# Designing a minibinder against the exodeoxyribonuclease 7 small subunit

A glycine, the one residue without a side chain, sits within a helix at this site, a turn away from a phenylalanine on one side and a lysine on the other. The target is the exodeoxyribonuclease 7 small subunit from Alphaproteobacteria, and the design is a 91-residue minibinder that meets it through binder helices 2 and 3.

Target sequence: MTDQDLQDQIRTLSFEQAIERLEAIVGQLEQGRAGLEQSIALFAEGSELKRHCAAKLADAQMRIERLQIDADGQPRGSAPLSRTPHDRARTRP

Starting binder: MSDSILEFLRDLRDAALSGSPRGARRLVRRVIRLLRRVARRVLGEDGGSDGESAEPEFDLSDEDLIRILRRILDIIEDILRVRLERAARRR

Predicted structure:
């Protein structure tokens, strides 16, 4: 089992899926019930998940730089990710 | 970067270093919820029906949010490393 195999597995995850797994890994390590072997594996997976999330954030940053829009919570013109004024939106059906 | 976010990151690091696992877990959960909210806003992973993103109470651009998220991810990795080191020291 190599880091490459782990990377390939994680590469298919969405950002949300990666975050859910990261939360689960943190919880497992926090419990203190994992043995050393499992803790090493969990850390390796967590590190790759973190890198996967960071890669998606880098992609988003490139997209923002290409558009060069005012993303100060008032997107204009282009296809904004969100049309909100910085206020916390309530959940909606 | 807003003072509220710097304070949050400092609290997260302090919780990880204090050896209070319950406190660190609570803060990591808050960070992960923030990451998910920002991801929908910035990354366009719109599985939700209303397209709502969880706008943080911070007055931050998408670029600043991305910077903060990258920093938060680094902090989470530090927490994982500390927990691994504690597991390695258990006898």
């Amino acid at each position: 089992m190599t880091d490459q195999d782990l990377q390939d597995q994680i590469r298919t995850l969405s950002f949300e899926q990666a975050i859910e797994r990261l939360e689960a890994i943190v919880g497992q390590l926090e419990q203190g019930r994992a043995g050393l072997e499992q803790s090493i594996a969990l850390f390796a997976e967590g590190s790759e998940l973190k890198r996967h999330c960071a890669a998606k954030l880098a992609d988003a940053q490139m997209r923002i730089e290409r558009l060069q829009i005012d993303a100060d919570g008032q997107p204009r013109g282009s296809a904004p990710l969100s049309r909100t004024p910085h206020d916390r939106a309530r959940t909606r059906p | 970067m807003s003072d509220s976010i710097l304070e949050f990151l400092r609290d997260l690091r302090d919780a990880a270093l204090s050896g209070s696992p319950r406190g660190a877990r609570r803060l990591v959960r808050r960070v992960i919820r923030l990451l998910r909210r920002v991801a929908r806003r910035v990354l366009g992973e719109d599985g939700g029906s209303d397209g709502e993103s969880a706008e943080p109470e911070f007055d931050l651009s998408d670029e600043d949010l991305i910077r903060i998220l990258r920093r938060i991810l680094d902090i989470i990795e530090d927490i994982l490393r500390v927990r691994l080191e504690r597991a390695a020291r258990r006898r």

All structures and binding outcomes here come from computation, and none has been measured. Each variant makes one edit to the incumbent, the best design so far, which at first is the starting binder.

## 1. R83A

Binder R83, on helix 3, rests against target L29 and E30 and forms a salt bridge with the latter. Consider R83A, which tends to leave predicted binding alone. Alanine still touches target L29 but gives up E30, and binder D62 loses its contact with target I64. The salt bridge seems to add little, perhaps because pairing charges means stripping water from both. The incumbent stays.

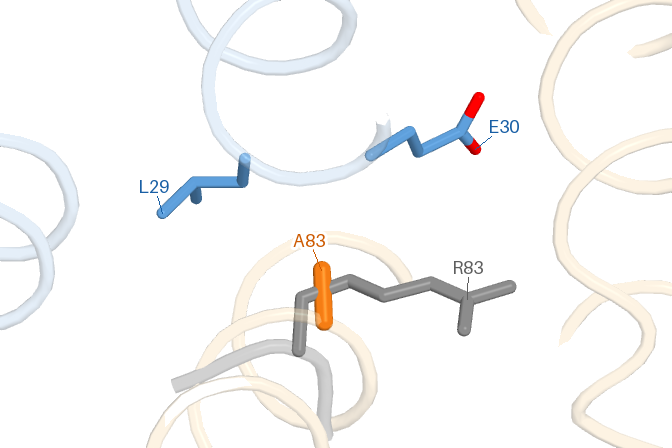
R83A beside target L29 and E30, with the old side chain in gray, the new one in orange and target residues in blue. Each close-up shows one of several predicted models, with close polar atoms joined by dashes; the text goes by what most predictions agree on, which may be fewer bonds.

## 2. L73I

Binder L73, on helix 3, lies against target K50, C53 and A54. Once L73I is introduced, the modelled interaction weakens. No reliable structure emerges, so the reason is conjecture: isoleucine is as hydrophobic as leucine but branches closer to the backbone, which may fit poorly between packed helices. Leucine is retained.

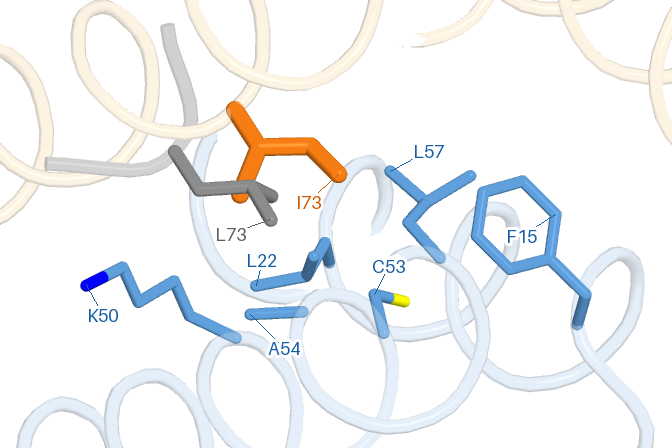
L73I among target F15, L22, K50, C53, A54 and L57.

## 3. E55L

Binder E55 sits in a loop and has no lasting contact with the target. Introduce E55L and what you get is essentially no shift in predicted binding. Leucine finds no partner either, and binder R70 comes away from target L57. A hydrophobic side chain presumably gains nothing without a surface to bury against. The edit is set aside.

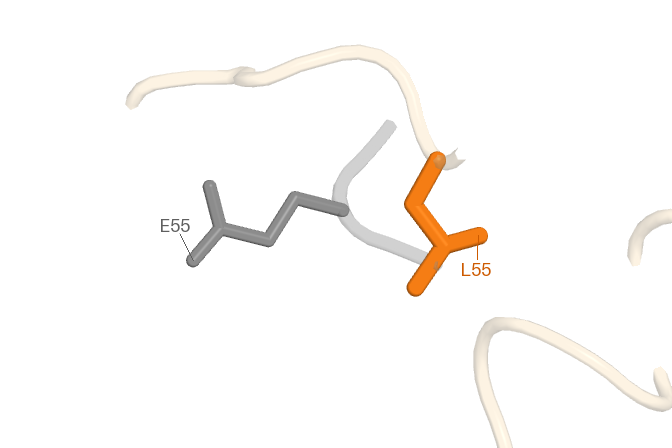
E55L, with the old binder overlaid on the new pose and no target residue near enough to draw.

## 4. E63V

Binder E63, on helix 3, only grazes target I64. Computed binding after E63V is about the same. Valine settles against target I64, while neighboring binder D62 loses its own contact with that residue. One contact may simply be replacing another, and the incumbent stands.

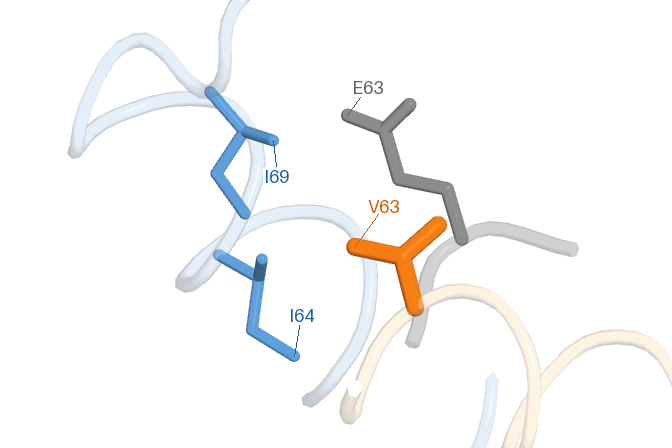
E63V with target I64 and I69.

## 5. V28T

Binder V28, on helix 2, leans on target V26. Variant V28T behaves as an improved binder in the prediction. Threonine keeps valine's branched shape, trading a methyl for a hydroxyl, and it still meets target V26. Elsewhere, the salt bridge from binder R29 to target E23 disappears. These contacts do not explain the gain. V28T is carried forward.

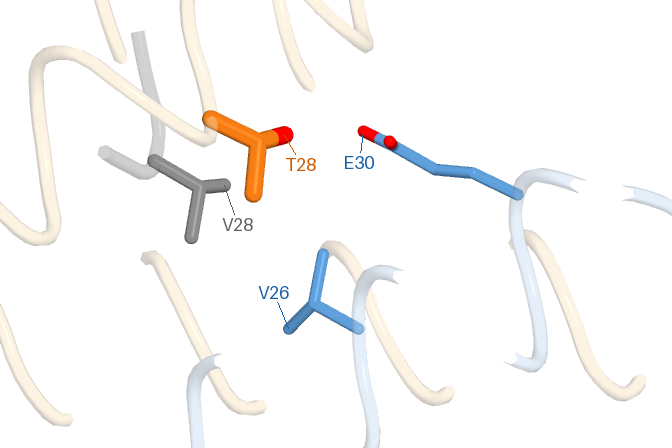
V28T near target V26 and E30.

## 6. D74E

Binder D74, on helix 3, forms a salt bridge with target K50. Judged against the incumbent, the D74E variant's predicted hold on the target is neither firmer nor looser. Glutamate carries the same charge on a longer arm, yet makes no persistent contact. This bridge appears dispensable, possibly because binder E77 can also pair with target K50. Aspartate stays.

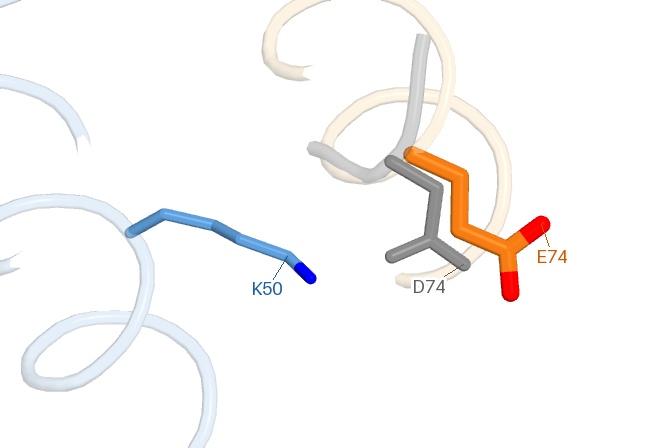
D74E alongside target K50.

## 7. I32F

Binder I32, on helix 2, touches target I19 and E23. Consider I32F, which is predicted to improve binding. Phenylalanine preserves those contacts and also reaches target L22 and V26, spanning successive turns of the target helix. The broad ring probably covers nonpolar surface that isoleucine leaves open. I32F joins V28T in the incumbent.

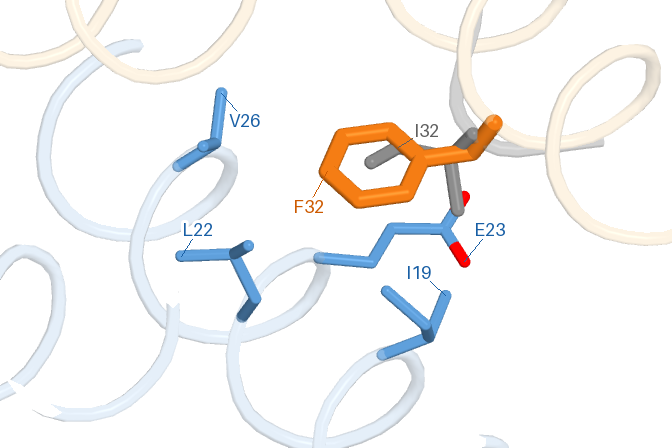
I32F with target I19, L22, E23 and V26.

## 8. G48P

Binder G48 is a loop residue with no regular partner on the target. Once G48P is introduced, the computed interaction persists much as before. Proline makes no lasting contact either. Replacing the most flexible residue with the most constrained one to so little effect suggests that the interface depends little on this part of the loop. The edit is not kept.

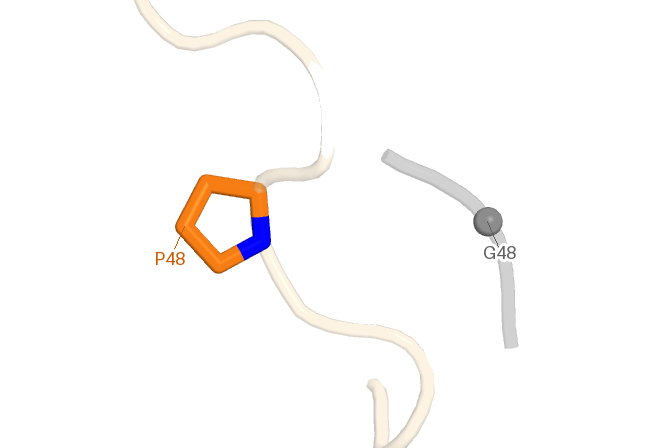
G48P, with the old binder superimposed on the new pose and the target too distant to draw.

## 9. F32L

Binder F32 lies across target I19, L22, E23 and V26. Introduce F32L and what you get is a decline in predicted binding. Leucine holds on to target I19 alone. Around it, binder R36 loses a salt bridge to target E23 and touches target E16, binder T28 meets target E23, and binder L43 meets target A60. These additions apparently cannot replace the ring's coverage, so being hydrophobic seems insufficient here. Phenylalanine remains.

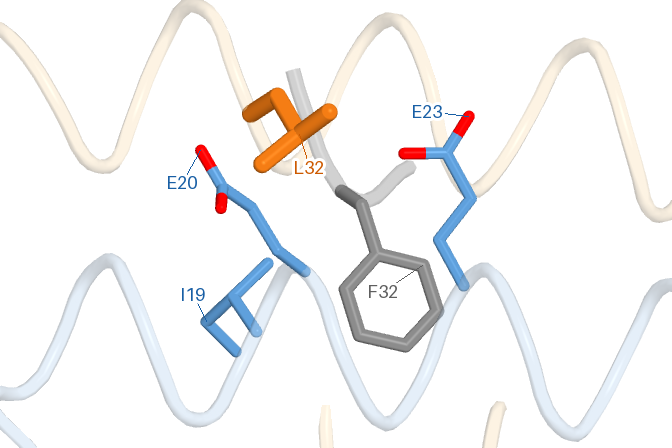
F32L near target I19, E20 and E23, with the old binder overlaid on the new pose.

## 10. L84F

Binder L84, on helix 3, nestles against target S39, I40 and F43. Modelled binding after L84F is stronger. The new ring has the same partners, so their identity alone does not explain the result. It may fill the space more fully or benefit from an aromatic neighbor in target F43. The incumbent now carries V28T, I32F and L84F.

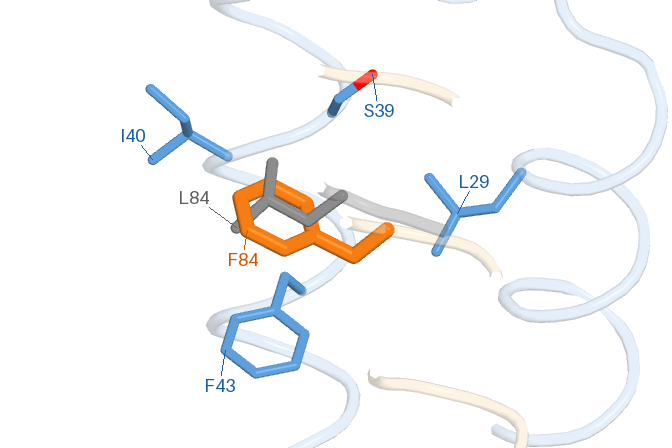
L84F among target L29, S39, I40 and F43.

## 11. L80E

Binder L80, on helix 3, contacts target V26, F43 and G46, the helical glycine of the site. Variant L80E is predicted to be a compromised binder. Glutamate keeps target F43, loses V26 and G46, and forms a salt bridge with target K50, while binder D74 loses its bridge to that lysine. Binder R25 also gains a bridge to target E30. The new ion pairs probably fail to repay the cost of putting a charge into a nonpolar patch. The edit is dropped.

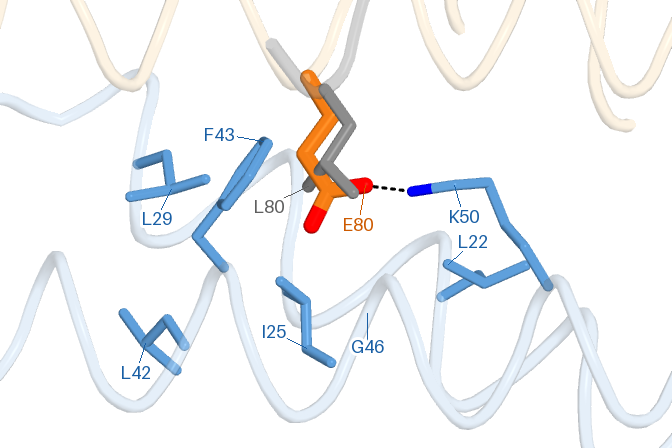
L80E surrounded by target L22, I25, L29, L42, F43, G46 and K50.

## 12. L80P

The edit L80P replaces the same binder leucine, seated against target V26, F43 and G46. Judged against the incumbent, this variant's computed hold is far looser. Its position on the target is too uncertain for contacts to be read. Proline lacks the backbone amide hydrogen that a helix needs, so it likely distorts helix 3 as well as removing leucine's packing. The incumbent is unchanged.

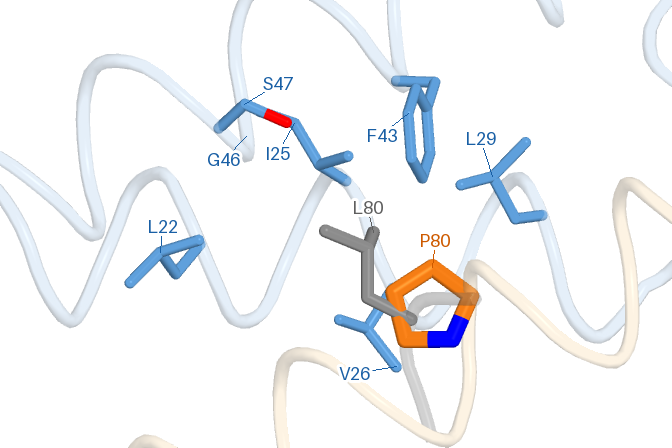
L80P with target L22, I25, V26, L29, F43, G46 and S47.

## 13. D62N

Binder D62, on helix 3, rests on target I64. Consider D62N, which tends to leave modelled binding where it is. Asparagine, similar in size but neutral, keeps the contact, while binder E63 ends up near the like-charged target E65. Touching an isoleucine presumably has no need of a charge. The edit is not adopted.

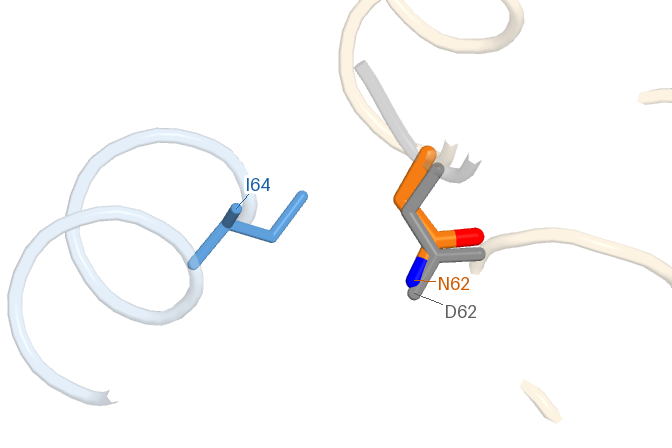
D62N next to target I64.

## 14. F32S

In the current incumbent, binder F32 covers target I19, L22 and E23. Once F32S is introduced, the predicted interaction weakens sharply. Serine touches only target E23. Binder P21 replaces binder R25 against target E30, and binder R36 picks up target E16. A small polar side chain probably leaves the hydrophobic patch uncovered, which fits the milder loss with leucine, where target I19 is still engaged. F32 is kept.

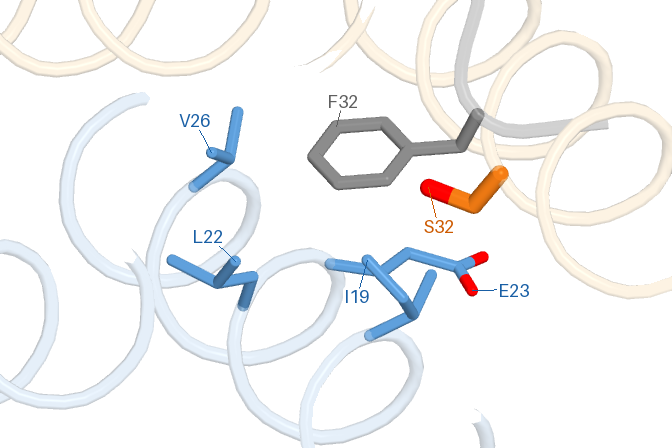
F32S facing target I19, L22, E23 and V26.

## 15. R91Q

Binder R91, in the loop that ends the chain, touches target L36. Introduce R91Q and what you get is an improvement in computed binding. Glutamine keeps that contact, adds target G35 and hydrogen-bonds to the backbone of target A34. Loops often leave backbone groups free to pair, and the shorter, neutral side chain seems well placed to reach one in this target loop. R91Q enters the incumbent.

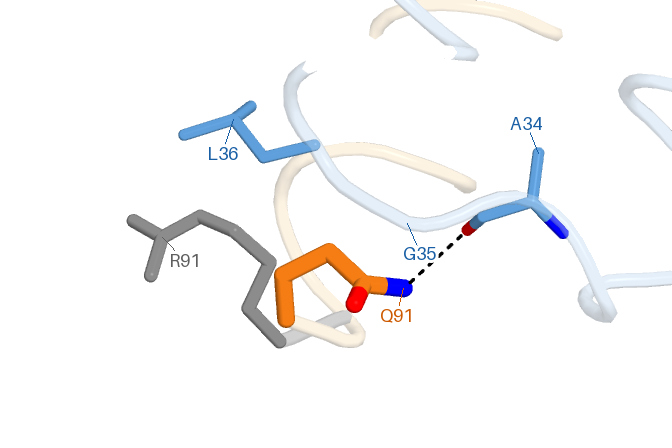
R91Q beside target A34, G35 and L36.

## 16. E52P

Binder E52 lies in the loop between helices 2 and 3, without any sustained target contact. Expected binding after E52P is about the same. Proline does not engage the target either, suggesting that neither charge nor flexibility matters much at this position. The incumbent holds.

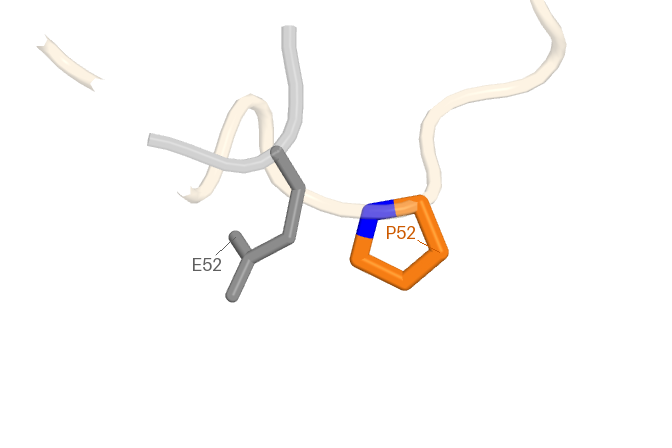
E52P, with the old binder laid over the new pose and no target residue within drawing range.

## 17. R36Y

Binder R36, on helix 2, lies along target I19 and forms a salt bridge with target E23. Judged against the incumbent, the R36Y variant's predicted hold is looser. Tyrosine touches target E16, I19 and E20 and hydrogen-bonds to the backbone of that E20, but the salt bridge is gone. Among these glutamates, a positive charge is probably worth more than the ring's added contacts. Arginine stays.

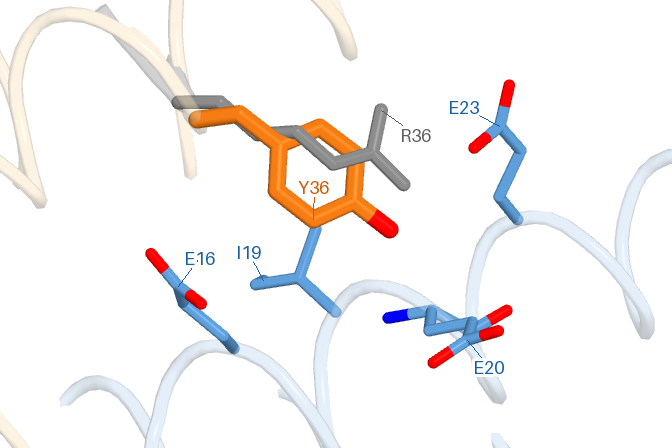
R36Y with target E16, I19, E20 and E23.

## What this target wants from a binder

The best design combines V28T, I32F, L84F and R91Q. It is predicted to bind far better than the starting binder, and its interface is modelled with confidence.

Final binder: MSDSILEFLRDLRDAALSGSPRGARRLTRRVFRLLRRVARRVLGEDGGSDGESAEPEFDLSDEDLIRILRRILDIIEDILRVRFERAARRQ

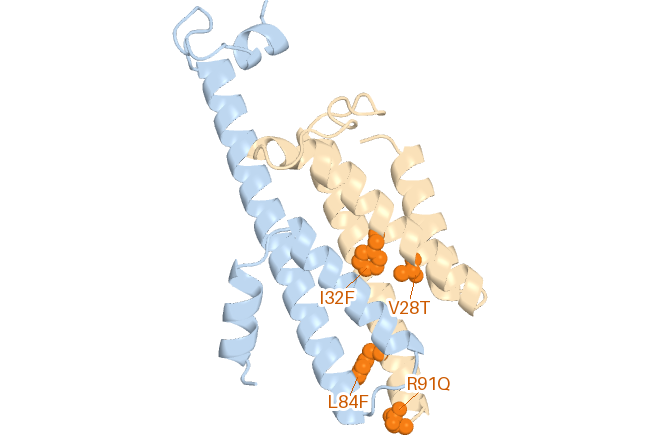
The whole final complex, with the target in pale blue, the binder in pale orange and the side chains changed from the start as orange spheres.

The predictions favor a hydrophobic face shared between two binder helices. They prefer phenylalanine at binder position 32, over target I19 and L22, and at 84, against target I40 and F43. Leucine beats the alternatives tried at binder 73, beside target C53 and L57, and at 80, over target G46. Binder L35, A39 and L43 gather around target F15, and binder I66, L69 and I76 extend the nonpolar face, though none of these is tested by an edit.

Among polar residues, the predictions favor arginine at binder 36, opposite target E23, and glutamine at binder 91, reaching the backbone of target A34. They also prefer threonine to valine at binder 28, for reasons that remain unclear. The salt bridges from binder 74 and 83 each appear expendable, and the edits tried at 48, 52, 55, 62 and 63 make little difference.

The predictions argue against shrinking binder residue 32, putting isoleucine at 73, placing glutamate or proline at 80, and trading the positive charge at 36 for tyrosine.